Designing a minibinder against a mycothiol-dependent maleylpyruvate isomerase domain

The site posed the problem of covering a largely nonpolar patch between helices while accommodating the charged side chains around it. It belongs to a mycothiol-dependent maleylpyruvate isomerase metal-binding domain-containing protein from Actinomycetota, and the binder was an 89-residue miniprotein. All structures and binding effects described here were computed, and none was measured.

Target sequence: MTSQDDYVAASIIFGQQLMELADDEWFFSTPCPEWDVRTIVAHVILGEAMFVDLLKGGVIESFTDIDVSILGPNPIATWRGTAVAAIDVASQQEVETKKYEHPLGNIDGTTIIGLRVTENLVHASDIAQACGRRIELPNELADRCLDFWAPLTDALSASDMIGDPVMPPEDASPGIRLLCLMGREINFLP

Starting binder: MLTRRENFVFFALEAIFFLLRRRYGDDDYTLEIDEDGDEVTLRRRDDDTFRDVLDGDAFDKLEEFLARFFENPDDLVPLFERLLSRRRR

This is the structural model for those sequences.
């Protein structure tokens, strides 16, 4: 499995949560403080658009206010447009070796893809949890994300963009360990 | 206008198509779902004569496709090669 394969899988997992949203669920509070479901979706769409711009030779700013009006009248169609564009640029051969100016530093394209993979998986879980559902992240995909983050632990600790890591249960699945690494409190596994 | 389910399923197939094109190289393909959701047509942008239709209940076929992607993405290779074979023959 390549990082591009993982990005496709993660995007599909995220899109499944959008497909399953009832109309009122878009306004539910999430594990992300101050963010409802539509704010998470807008954040993911913005991240995809910024990823596309970066890989096409642009430069991204480290933060913006999230404008939920970018969802438009058909949020899933808006998400599909940016998600397809993001996967298209991620699939280009040069991405594996080229370095890009990212807010976290001058990093290669596979590292940026790993960030996007993690974003999609964790926010898919945030949406599911907001709606009273639990999703199971594929074990091998979650394990590859854990391996991706292992050498980057210091970058996680220095970033205010992700909550403080949570200690996982001793018998946690790879998916639960990933969510805990990203600051999610998953203590209620049935 | 596409439903939520149609938007998601069409996205998933296009995303998997980008992966398969990356692995096998080749042309700019798109997927079309008819308005009734009964058929999924593989189209090639550069060749209007190329056309393949996934048979039967289109959404059941798309769901089977997605399940194979998550269990073993390489299981999609024979299916994708069947869809492309009309270009070569």
């Amino acid at each position: 499995m390549t990082s591009q394969d993982d990005y496709v899988a993660a995007s599909i997992i995220f899109g499944q949560q959008l497909m399953e949203l009832a109309d009122d669920e878009w306004f539910f509070s999430t594990p992300c403080p101050e963010w409802d479901v539509r704010t998470i979706v807008a954040h993911v769409i913005l991240g995809e658009a910024m990823f596309v711009d970066l890989l096409k030779g642009g430069v991204i700013e480290s933060f913006t206010d999230i404008d939920v009006s970018i969802l438009g009248p058909n949020p899933i169609a808006t998400w599909r447009g940016t998600a397809v564009a993001a996967i298209d640029v991620a699939s280009q051969q040069e991405v594996e070796t080229k370095k890009y100016e990212h807010p976290l530093g001058n990093i290669d394209g596979t590292t940026i893809i790993g960030l996007r993979v993690t974003e999609n998986l964790v926010h898919a879980s945030d949406i599911a949890q907001a709606c009273g559902r639990r999703i199971e992240l594929p074990n091998e995909l979650a394990d590859r994300c854990l391996d991706f983050w292992a050498p980057l632990t210091d970058a996680l600790s220095a970033s205010d963009m992700i909550g403080d890591p949570v200690m996982p249960p001793e018998d946690a699945s790879p998916g639960i360990r990933l969510l805990c690494l990203m600051g999610r409190e998953i203590n209620f596994l049935p | 206008m596409l439903t939520r389910r149609e938007n998601f399923v069409f996205f998933a197939l296009e995303a998997i198509f980008f992966l398969l094109r990356r692995r096998y190289g080749d042309d700019d393909y798109t997927l079309e779902i008819d308005e009734d959701g009964d058929e999924v047509t593989l189209r090639r942008r550069d060749d209007d004569t190329f056309r393949d239709v996934l048979d039967g209940d289109a959404f059941d076929k798309l769901e089977e496709f997605l399940a194979r992607f998550f269990e073993n993405p390489d299981d999609l290779v024979p299916l994708f090669e069947r869809l492309l074979s009309r270009r070569r023959r």

The binder's first helix laid F8, F11, F18 and L19 across a surface that included target V8, I12, M19, V84 and I87, while F69 and F70 reached in from its second helix. Throughout, target residues are labelled as such, and all others are the binder's.

The first variant, R4E/R23M/L66Y, ranked lower than the start and could not be placed reliably on the target. R4 had formed a salt bridge with target D23, and R23 another with target D5, while L66 only grazed target I12. Reversing one charge and removing the other plausibly cost attraction to this acidic rim.

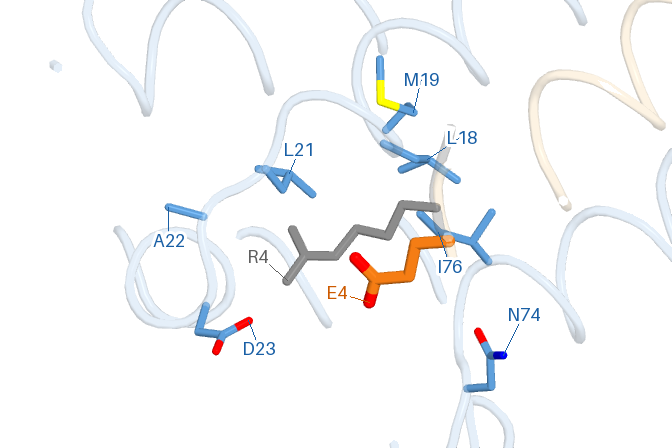
R4E is shown near target L21, D23 and I76, with the old side chain gray, the new one orange and target residues blue. Only one of the repeated predictions is pictured each time, with dashes for its possible hydrogen bonds; the text follows the consensus of the predictions, so the two can differ.

F11L/F69M was predicted to be strongly deleterious, and its binding mode was uncertain. F11 had filled a hollow lined by target S11, I12, W79, R80, A83, V84 and I87, and F69 had covered target V8 and A9. Either lost ring could have been responsible.

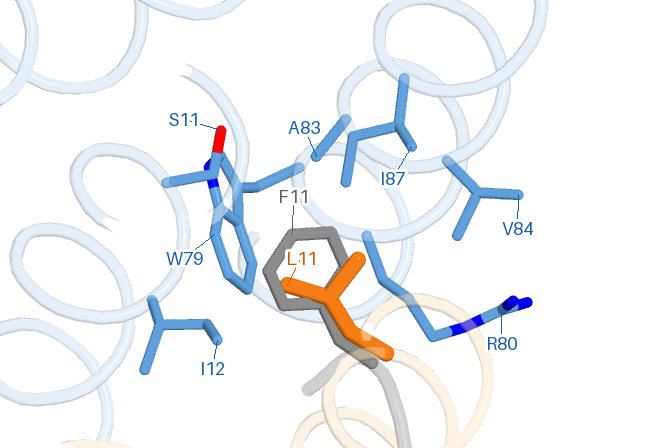
F11L is shown with target S11, I12, W79, R80, A83, V84 and I87.

R4K/F11V ranked higher and became the running best. K4 gave up the salt bridge to target D23 but kept a hydrogen bond to the backbone of target L21 and added one to that of target M19. The smaller V11 retained target I12, W79, R80 and A83 while losing S11, V84 and I87. The binder shifted, bringing F10 against target V84, so repositioning may have offset the smaller side chain.

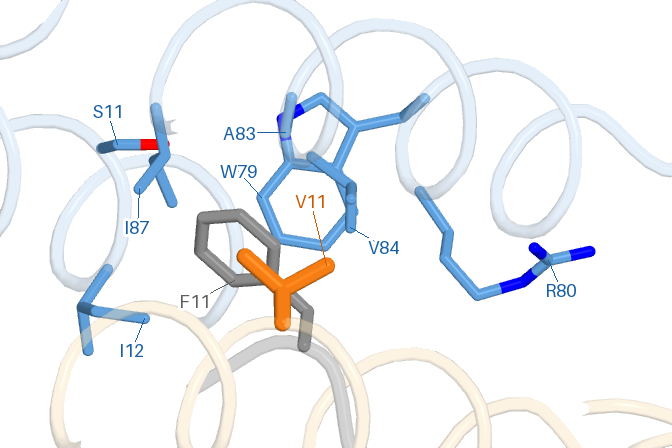
F11V is shown with target I12, W79, R80, A83 and their neighbours.

On its own, E14H was predicted to be neutral and was not kept. Histidine preserved the contact with target V84, reached target I87 and hydrogen-bonded to target D88, yet these additions brought no evident advantage.

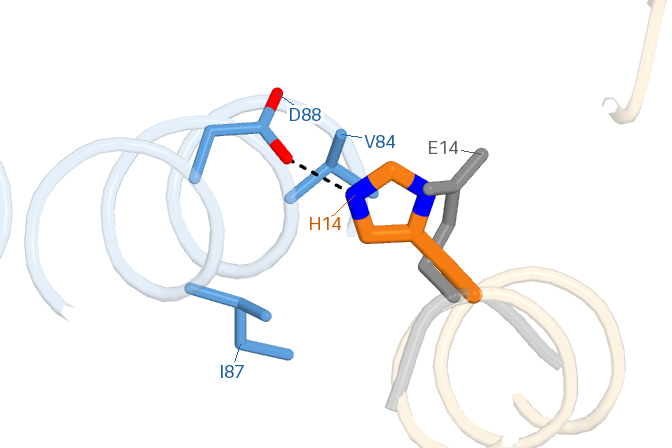
E14H is shown beside target V84, I87 and D88.

The predicted effect of N7D was negative. Like asparagine, aspartate lay against target I76, A77 and R80, and it turned the hydrogen bond with that arginine into a salt bridge while also bonding to the backbone of target A77. These apparently favorable contacts did not explain the decline.

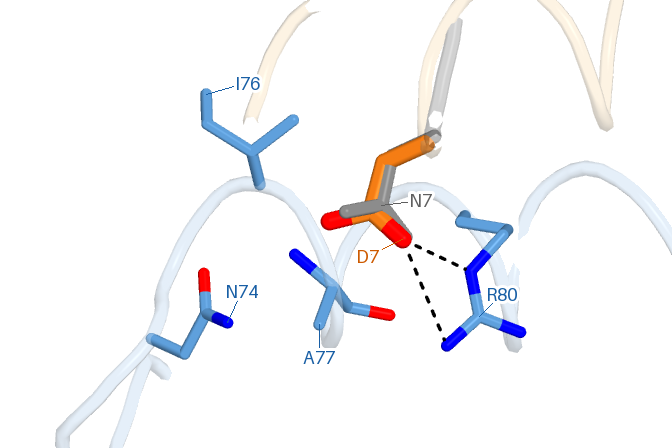
N7D is shown with target N74, I76, A77 and R80.

V11F/F18I/F70V was predicted to boost binding, and all three substitutions were carried forward alongside K4. The restored ring regained target S11, V84 and I87. I18 settled on target I87 and D88, releasing target Q4, V8 and S91, while V70 added target A9 and P138 to its contacts with target I12 and I13. E14 also gained a salt bridge to target R80. A filled hollow flanked by compact branched residues may have seated better, though no substitution could be credited alone.

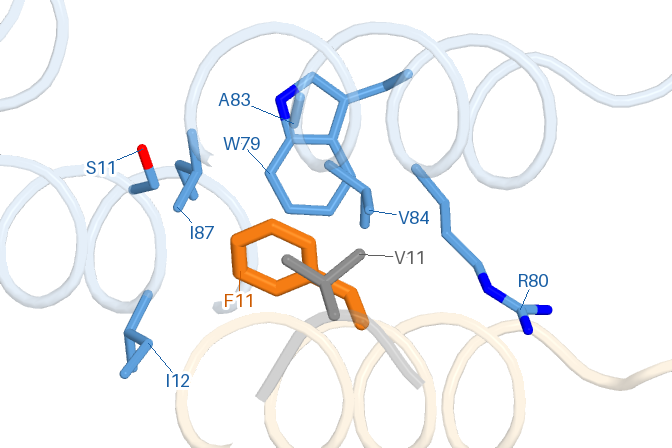
V11F is shown among target S11, I12, W79, R80, A83, V84 and I87.

R5E/L19F/F69L ranked below this running best. E5 still touched target M19, but F19 only brushed target D5, where leucine had fitted against target Q4, D5 and V8. L69 lost the ring's hold on target V8, A9 and I12. Poorer coverage around target V8 was a likely cause.

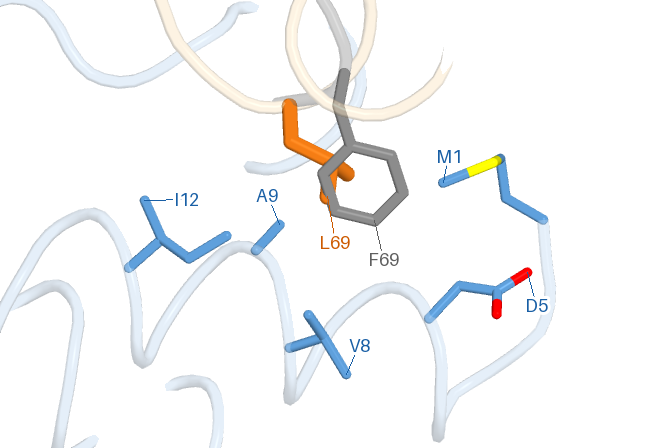
F69L is shown with target M1, D5, V8, A9 and I12.

N7Y/F8Y/F11K was predicted to diminish binding sharply, and no dependable arrangement of the complex emerged. N7 had hydrogen-bonded to target R80, and F8 had rested on target I12, G15, Q16 and M19. Lysine at 11 would put a charge into a mostly nonpolar hollow beside an arginine, a probable penalty, though the tyrosines could also have interfered.

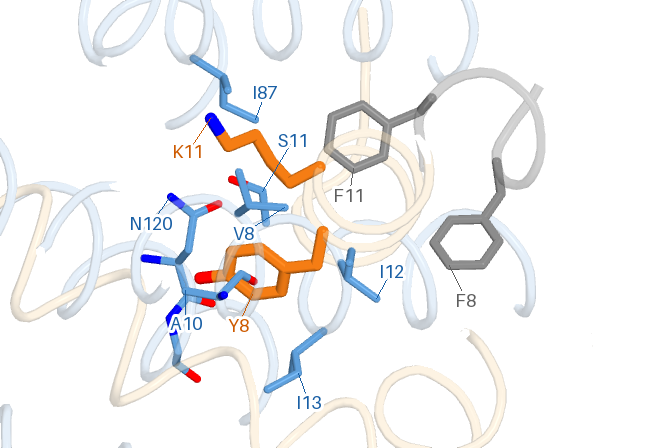
F11K and F8Y are overlaid on the earlier design's pose, near target V8, S11, I12 and I87.

For R5I/D74Y the predicted effect was negative. Isoleucine maintained the contact with target M19, but tyrosine lost the loop's contact and backbone hydrogen bond with target M1. D74 had sat near the like charge of target D5, so its hold on the chain end may have outweighed that repulsion.

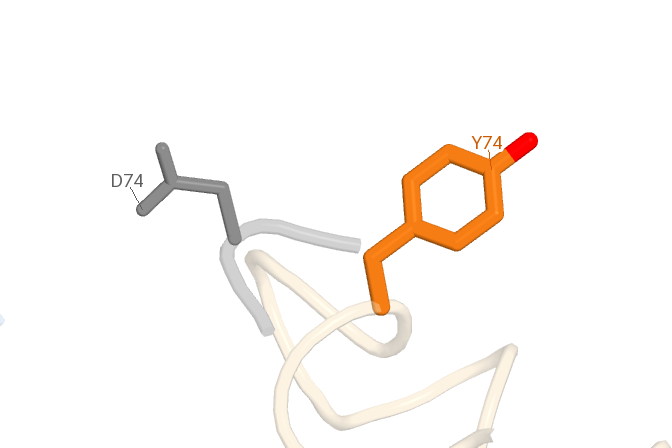
D74Y is shown with the old binder laid onto the new pose and no target residue close enough to draw.

R5Y/E14D also ranked lower. Y5 stayed on target M19, and D14 kept both the salt bridge to target R80 and the contact with target V84. However, the binder moved and F69 came away from target V8, A9 and I12. The shorter acid may have pulled the helix over, or the tyrosine may have nudged it.

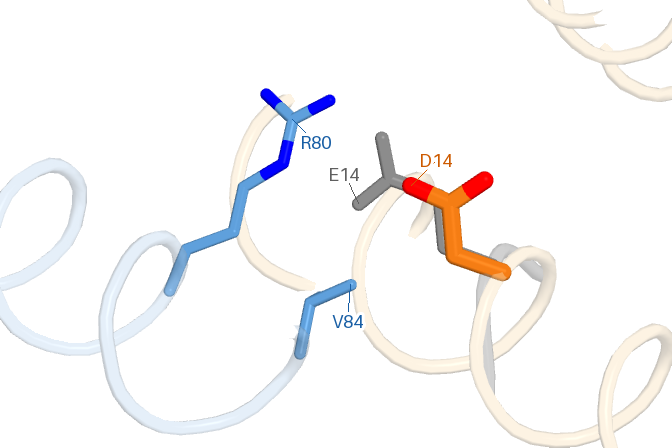
E14D is shown with target R80 and V84.

E14Y/A15S/L19A was predicted to be deleterious. Y14 exchanged the salt bridge with target R80 for a hydrogen bond to target D88, and S15 reached target I87 as well as V8. A19 was too short to do more than skim target D5 and V8. The new contacts apparently did not repay the lost ion pair and leucine packing.

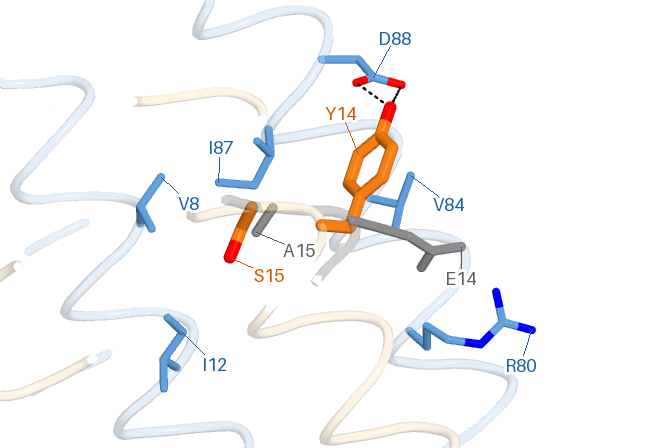
E14Y and A15S are shown with target V8, I12, R80, V84, I87 and D88.

N7D, now made in the design carrying F11, I18 and V70, ranked higher and joined the running best. Aspartate stayed against target I76 and A77, gained packing with target R80 and replaced the hydrogen bond to it with a salt bridge. The same substitution had ranked lower in the V11 design, suggesting that the value of this ion pair depended on how the helix was seated.

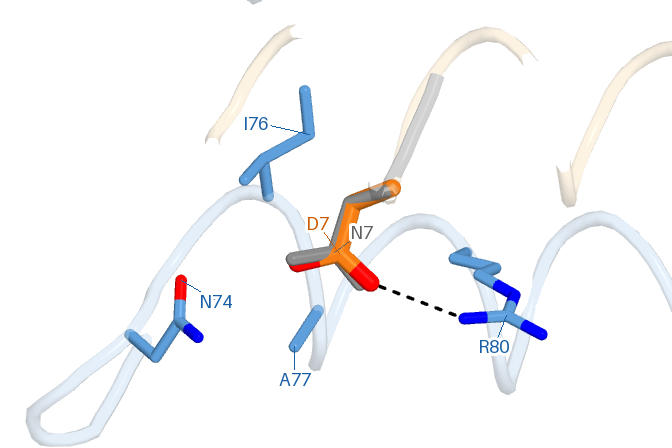
N7D is shown beside target N74, I76, A77 and R80.

R5V/E71D had a large negative predicted effect. Valine scarcely reached target M19, and the shortened acid at the end of the second helix lost a faint contact with target P138. D7 also left target I76, and V70 left target A9. Loosening at both edges may have contributed, although the drop was large for such modest changes.

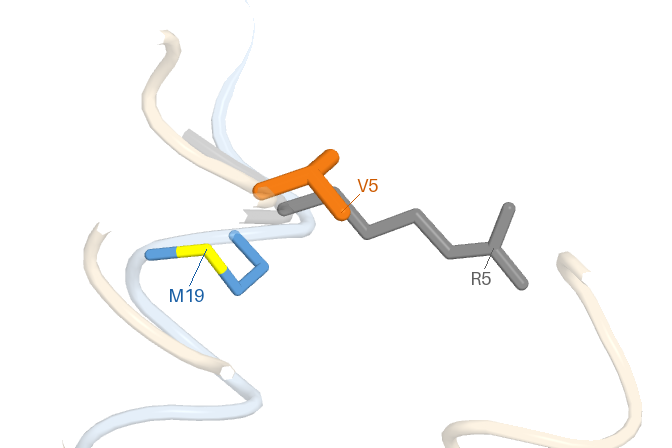
R5V is shown next to target M19.

E71L/P73Q/D74Q ranked far lower. None of the new residues held a lasting contact with the target. Gone were the hydrogen bond from D74 to target M1, the light touch of E71 on target P138, and that of P73 on target D5, D6, A9 and R144. Removing proline may also have relaxed the loop's shape.

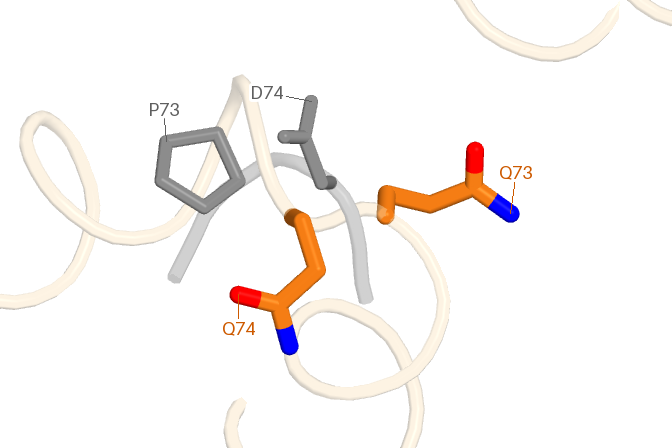
P73Q and D74Q are shown with the old binder laid onto the new pose and no target residue near enough to draw.

D52A/E64D/E81D was predicted to be beneficial and became the running best. These positions lay in the third strand, second helix and third helix, and none engaged the target consistently before or after. The contacts therefore left the gain unexplained, though an effect on the binder's own fold or charge was possible.

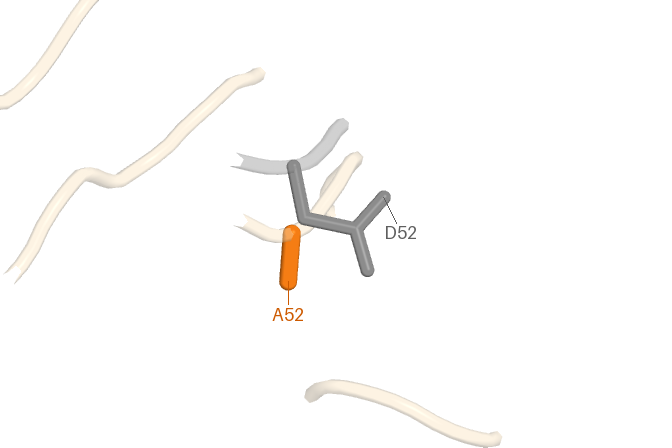
D52A is shown with no target residue within drawing range.

F10A/E14H/N72D was predicted to diminish binding. A10 still touched target R80, but H14 lost the salt bridge to it and kept only target V84, while D72 lost a slight contact with target E140. D7 also packed less against target R80. Histidine had been neutral when E14 had no salt bridge to lose, so weaker engagement of this arginine was a plausible explanation.

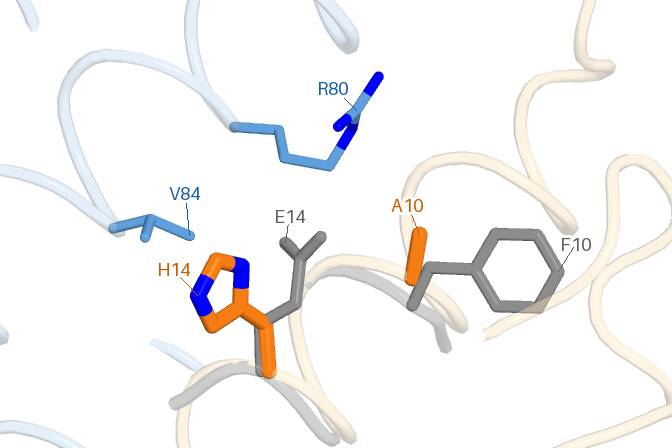
E14H and F10A are shown with target R80 and V84.

The best design overall carried R4K/N7D/F18I/D52A/E64D/F70V/E81D. It ranked far higher than the start, and its interface was predicted with confidence.

Final binder: MLTKREDFVFFALEAIFILLRRRYGDDDYTLEIDEDGDEVTLRRRDDDTFRAVLDGDAFDKLEDFLARFVENPDDLVPLFDRLLSRRRR

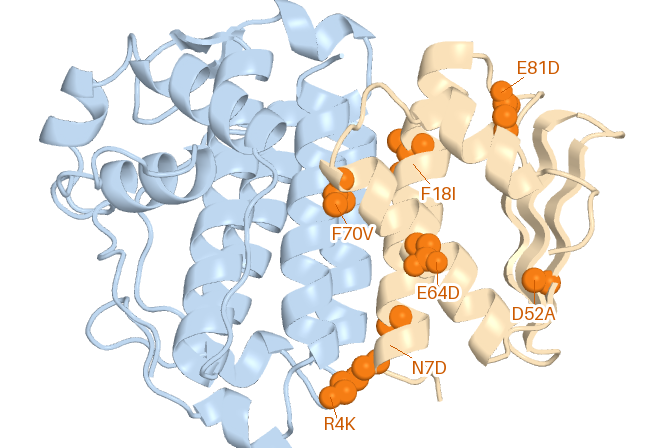
The final complex is shown with the target pale blue, the binder pale orange and side chains that differ from the start as orange spheres.

The predictions favored a nonpolar core, with F11 in the hollow by target W79 and I87, F8 over target I12 and M19, and L19 and F69 around target V8. Valine at 11 was workable in a shifted pose, and compact branched residues suited positions 18 and 70. Around this core, the preferred design offered D7 and E14 to target R80, with D7 helping only in the later background. It set R22 and R23 against target D88 and D5, K4 against the backbone of target L21, and D74 against target M1.

The predictions argued against a charge at 11, an acid at 4, a much larger or smaller residue at 19, loss of the ring at 69, and replacement of R5 or residues 71 to 74. Those warnings all came from combined substitutions, so they mark changes to avoid without fixing the cost of any one.